The target is a phytase-like domain-containing protein from Chloroflexota.

Target sequence: MEGEAGRRYHLYDRSDQLLLVADQGSPWLPEAPQVLFARPDGERVATMDLPRPDDRRPDKKQNYAVIYEHAVYALITALDLSSGTGALRPPPAAAGATFDRLVIEVEGQKWLGLCWTGGEGPLLILYDIEASDLSPSVDAEAADLPEPIGLLEVGTGDFDFDLTLPAGRLAQGPLLGLALVFLVDGIAP

Starting minibinder: SPLDVLHVIANPPERKNPTPQERADSREFRELKGEYRMALYAGKDFPPEKYARLKELYEKVKAYAKQ

All structures and changes in binding described here are computed predictions, not measurements.

The first trial, L3I/I9V, gave a predicted gain. Both positions lay on the binder's strand, which ran between two target strands and formed backbone hydrogen bonds with each. I3 touched the target's T164 just as leucine had. The smaller V9 kept its backbone bond to the target's H10 but gave up isoleucine's side-chain contacts with Y12 and F159. The pose shifted, and the binder's A10 formed a backbone bond with F159. The shorter side chain may have let the strands settle together, though this trial could not separate the substitutions. The pair became the baseline.

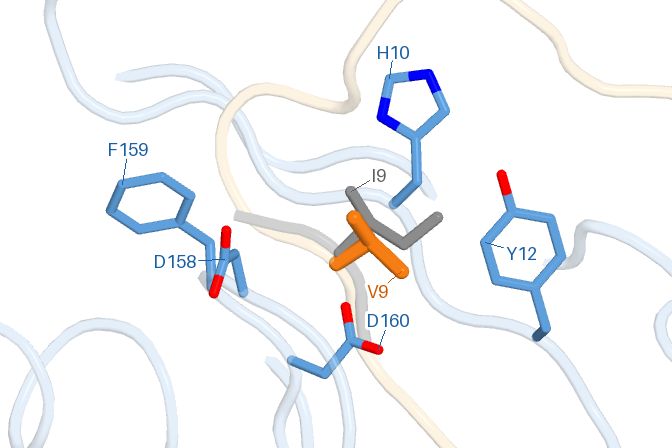
I9V near the target's H10, Y12 and F159, with the old side chain in gray, the new one in orange and target residues in blue. The close-ups each come from a single predicted structure, whose polar contacts are dashed; only those that persist from model to model count as bonds in the text.

I3N/N11D led to a predicted loss and was dropped. N3 still reached the target's T164 but lost the backbone bond to R14. D11, just past the binder's strand, touched the target's R7 and kept the backbone pairing with R8, while asparagine's additional hydrogen bond to the R8 backbone disappeared. Aspartate's side chain cannot donate such a bond, which may account for part of the cost.

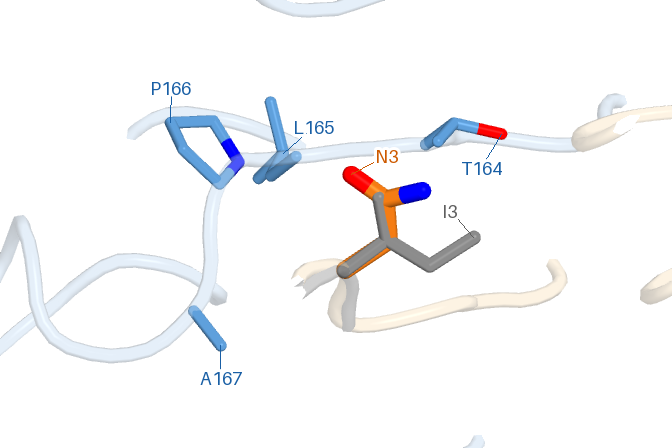
I3N beside the target's T164, L165, P166 and A167.

L6T left predicted binding about the same, so leucine stayed. On the binder's strand, L6 had rested against the target's L11, D13 and L163. Threonine touched L11 and Y12 instead and preserved the backbone bond to L163. Keeping that pairing with a strand-friendly residue may have been enough to offset the smaller hydrophobic surface.

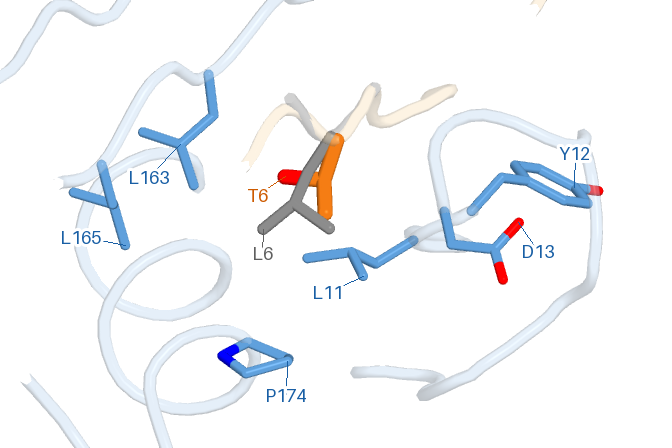
L6T among the target's L11, Y12, D13 and L163.

A predicted gain followed from D4E/A10K/R37I. At the end of the binder's strand, A10 had touched the target's Y9 and paired with the F159 backbone. Lysine kept both interactions, laid its long side chain against R7 and F159, and formed a salt bridge with D185. E4 lost aspartate's salt bridge to the target's R14 but held its backbone bond to L165. On the binder's first helix, I37 exchanged arginine's salt bridge with E153 for hydrophobic contact with P122 and L151. K10 looked a likely contributor, but its effect was not isolated. All three substitutions were carried forward.

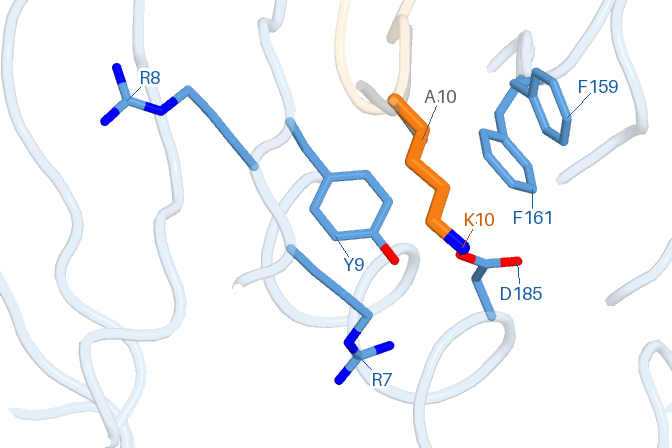
A10K with the target's R7, Y9, F159 and D185.

V9I, on its own, caused a large predicted loss. Isoleucine kept the contacts with the target's H10 and Y12 and reached F159 again, while the binder's K10 lost its backbone bond to F159. A single added methylene group apparently disturbed the neighboring strand pairing, at a cost the extra contact could not repay. Valine was retained, and the result suggested that I9V had mattered in the first trial.

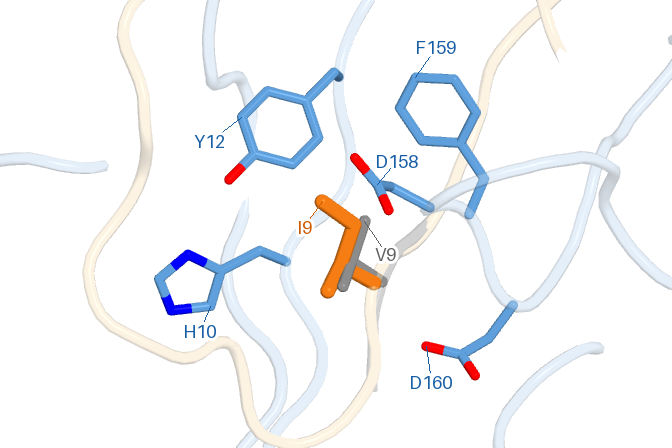
V9I beside the target's H10, Y12 and F159.

With A63E, there was essentially no predicted change. This position on the binder's second helix had no lasting contact with the target as either alanine or glutamate, so the new charge had no evident partner. The baseline stood.

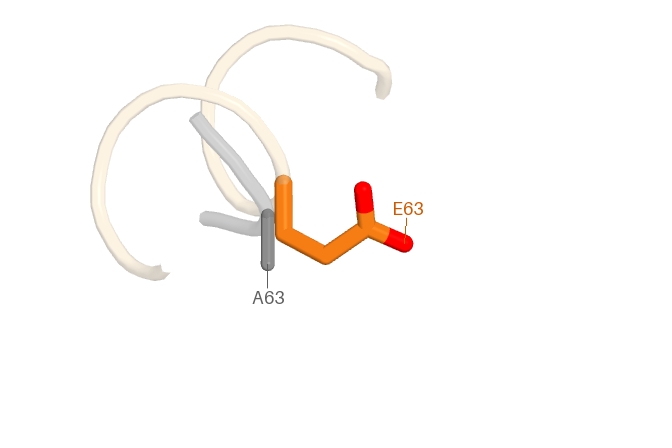
A63E, with no target residue close enough to be drawn.

G34A produced a predicted gain. In the binder's first helix, glycine had only grazed the target's L151, E153 and T164. Alanine's methyl group settled against T164, and the binder's V5 came into contact with that threonine too. The methyl probably filled a small gap, and alanine also favors a helix more than glycine does. A34 joined the baseline.

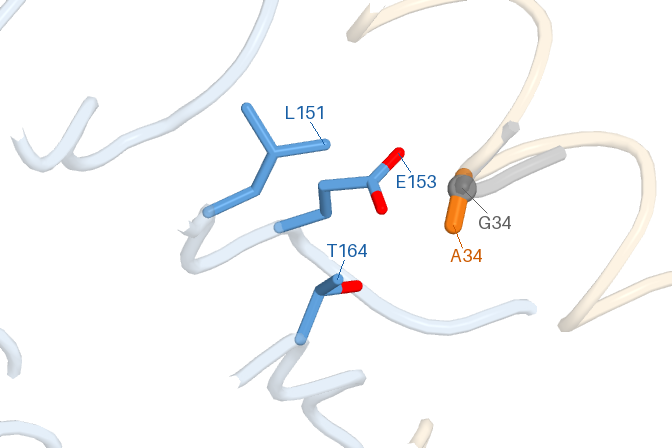
G34A facing the target's L151, E153 and T164.

P13G/I37R came out roughly level in predicted binding and was not kept. The binder's loop position 13 stayed clear of the target with either residue. R37 gave up isoleucine's contacts with the target's P122 and L151, recovered the salt bridge to E153 and hydrogen-bonded to the E120 backbone. This site seemed to accept either hydrophobic or charged interactions, hinting that R37I had not been the main source of the earlier gain.

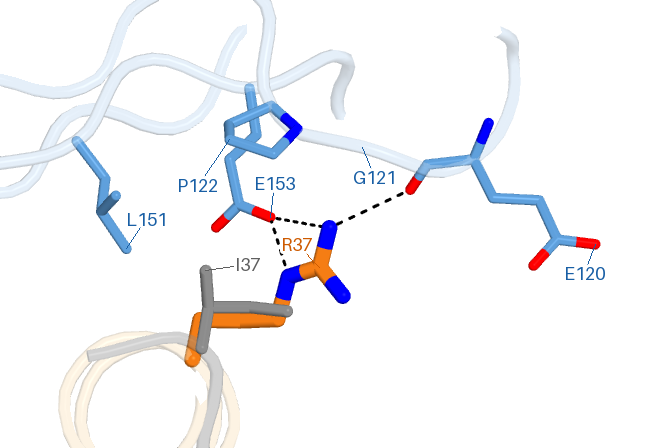
I37R near the target's E120, P122, L151 and E153.

E14P made no appreciable difference to the prediction, and glutamate remained. Neither residue at this position in the binder's loop engaged the target, and the loop apparently tolerated proline's more restricted backbone.

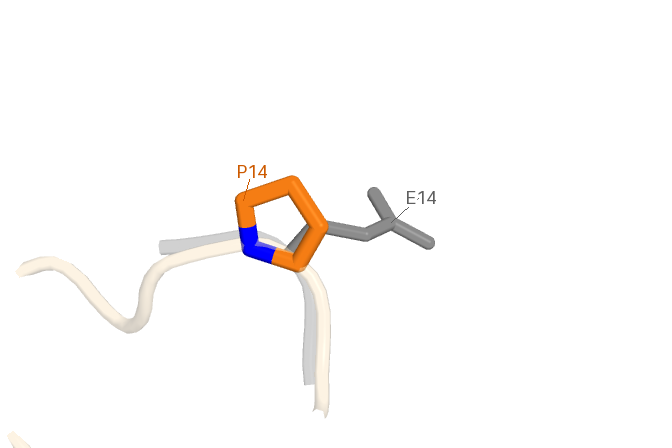
E14P, with no target residue within drawing range.

For I3G/K10Q/R15Y, the result was a predicted loss. G3, lacking a side chain, only brushed the target's T164, and the binder's neighboring P2 and E4 lost their hold on A167. Q10 still touched Y9 but surrendered lysine's contacts with R7 and F159 and its salt bridge to D185; its backbone bonded to D160 instead of F159. In the binder's loop, Y15 lost the contact arginine had made with the target's Y12. Both ends of the strand seemed to loosen, so no single substitution could be blamed. The set was discarded.

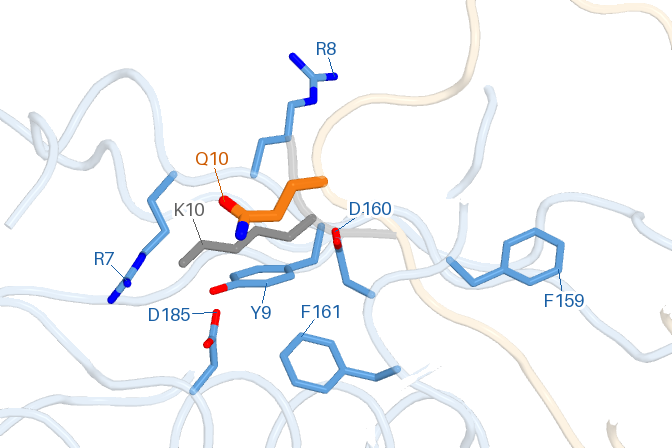
K10Q with the target's R7, Y9, F159, D160 and D185.

V8F/V9L brought a large predicted loss and was rejected. The binder's V8 had occupied a hydrophobic pocket lined by the target's Y9, L11, F161, L178 and V181. Phenylalanine lost Y9 and extended to L163 and G177. L9 reached F159, and the binder's K10 again lost its backbone bond to that residue. The resemblance to V9I suggested that position 9 could explain much of the damage, leaving it uncertain whether the pocket would accept phenylalanine alone.

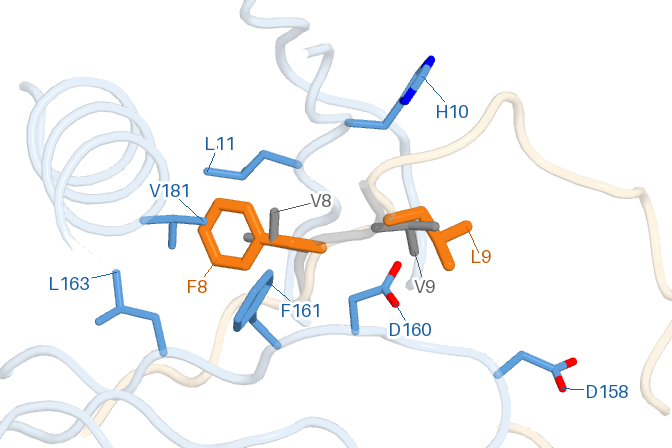
V8F/V9L near the target's H10, L11, F161, L163 and V181.

Predicted binding held steady with P18L. Like the proline it replaced in the binder's loop, leucine found no stable partner on the target, so its hydrophobic side chain had little to offer the interface. Proline stayed in the baseline.

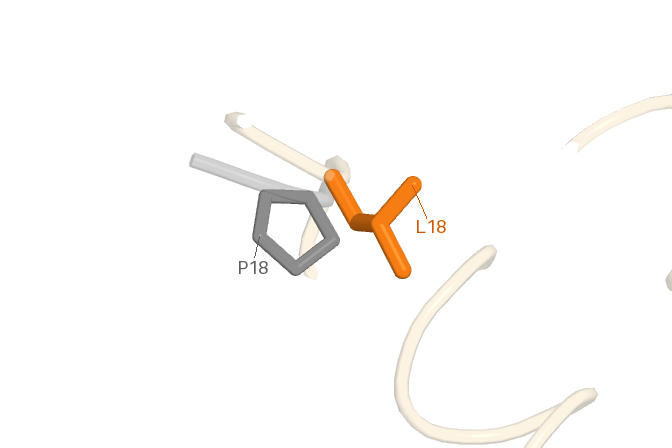
P18L, with no target residue near enough to appear.

L6Y/V9I resulted in a predicted loss and was set aside. Y6 retained leucine's contacts with the target's L11, D13, L163 and P174 and added Y12, L19 and L165. I9 contacted H10 and Y12 as valine had, this time without reaching F159 or breaking the adjacent backbone bond, so the contacts did not explain the decline. Because V9I alone had cost more on an earlier baseline, tyrosine was not necessarily harmful and may even have softened the loss.

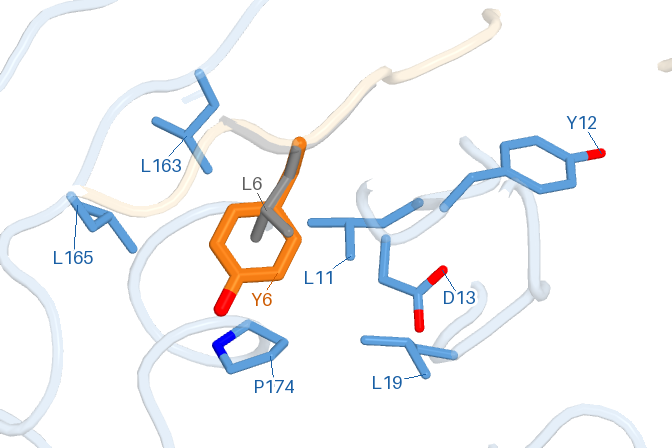
L6Y among the target's L11, Y12, D13, L19, L163, L165 and P174.

S26G was about neutral in the prediction. Serine, in the binder's first helix, had no persistent target contact to lose, and glycine made none. Any cost of a more flexible helix did not show, and the baseline was unchanged.

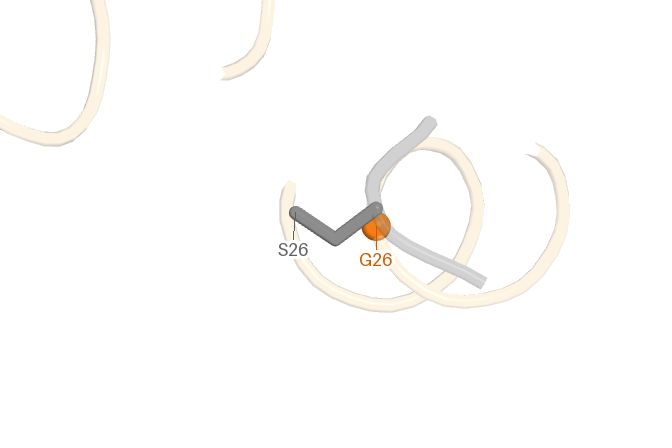
S26G, with no target residue close enough to be shown.

A large predicted loss came with V5A/E31I/K33R. On the binder's strand, A5 lost valine's contact with the target's T164, although it made a backbone bond to R14. On the first helix, I31 could not replace glutamate's salt bridge to R14 and scarcely reached it. R33 reproduced lysine's salt bridges to E153 and D162 and its bond to the V154 backbone. Elsewhere, the binder's K10 lost its pairing with F159, and R30 lost its salt bridge to D16. The contacts cast more suspicion on V5A and E31I than on K33R, but none was tested alone, and none was kept.

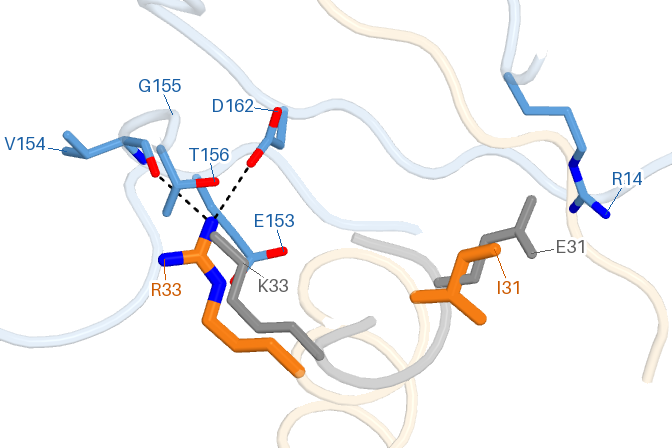
K33R and E31I with the target's R14, E153, V154 and D162.

P12H/R27E/M38L registered a predicted loss. In the binder's loop, H12 lost proline's contact with the target's H10. On the first helix, E27 removed a close approach of like charges between the binder's R27 and the target's R14, but it formed no salt bridge and gave up a hydrogen bond to the R14 backbone. L38 kept methionine's contacts with P148, G150 and L151 while losing I149. The backbone bond from the binder's K10 to F159 also disappeared. These losses may have outweighed any electrostatic relief, and the baseline remained.

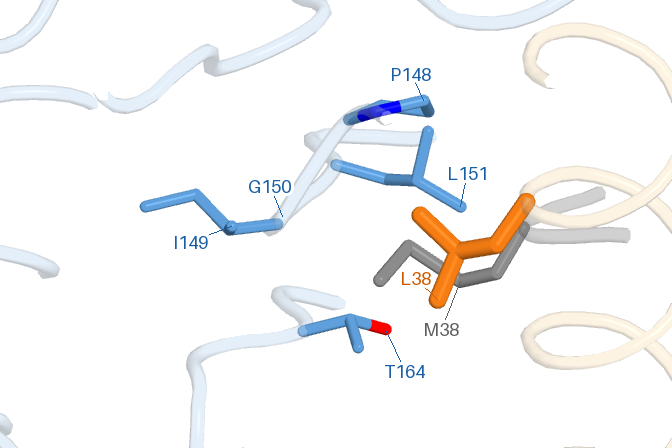
M38L against the target's P148, I149, G150 and L151.

L6M/V9W/M38R gave a large predicted loss and was not adopted. The binder could no longer be placed reliably on the target, so no new contacts could be read. Tryptophan put a bulky ring where even isoleucine had fared poorly, and arginine brought a charge to the largely nonpolar target patch from P148 to L151. Either could have been disruptive, while the effect of methionine at position 6 remained unknown.

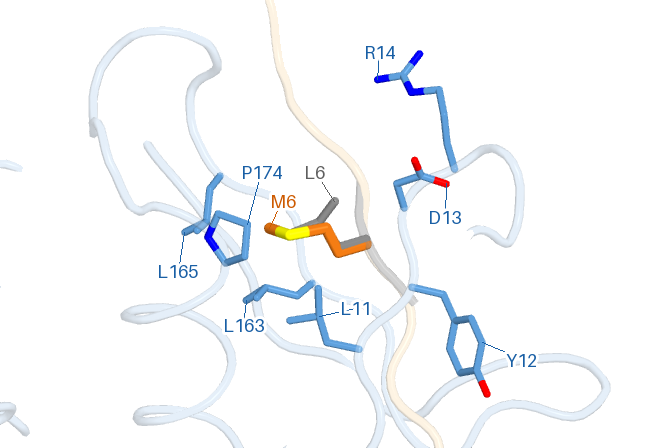
L6M near the target's L11, D13, L163 and P174.

The best design overall carried L3I/D4E/I9V/A10K/G34A/R37I, with a large predicted gain over the start and a confidently modelled interface.

Final minibinder: SPIEVLHVVKNPPERKNPTPQERADSREFRELKAEYIMALYAGKDFPPEKYARLKELYEKVKAYAKQ

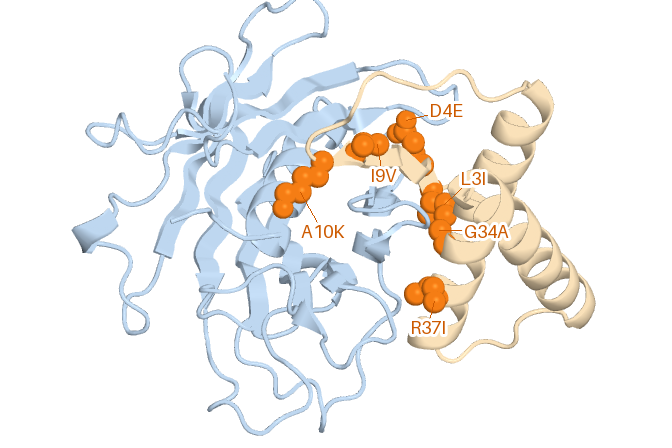
The final complex, with the target in pale blue, the binder in pale orange and side chains that differ from the start as orange spheres.

For this target, the predictions favor a binder strand that pairs with the target's backbone on both sides, along R8 to Y12 and F159 to A167. They support hydrophobic side chains at binder positions 3 and 5 against T164, and valine at 8 in the pocket around L11, F161, L178 and V181. Position 6 appears more forgiving, accepting leucine or threonine. The clearest preference is for valine at 9, since every larger replacement appeared in a design with a predicted loss. Lysine at 10 suits the nearby Y9, F159 and D185, and its backbone bond to F159 was missing from several of the poorer designs.

On the binder's first helix, the predictions favor alanine over glycine at 34, allow isoleucine or arginine at 37, and support keeping methionine at 38 against P148 to L151. The charged pairs also appear worth preserving, although they were not tested singly: the binder's R30 with the target's D16, E31 with R14, and K33 with E153 and D162. The changes to avoid are added bulk at 9 and combinations that strip contacts from the strand or its ends. Substitutions away from the interface, at 13, 14, 18, 26 and 63, offered no predicted benefit.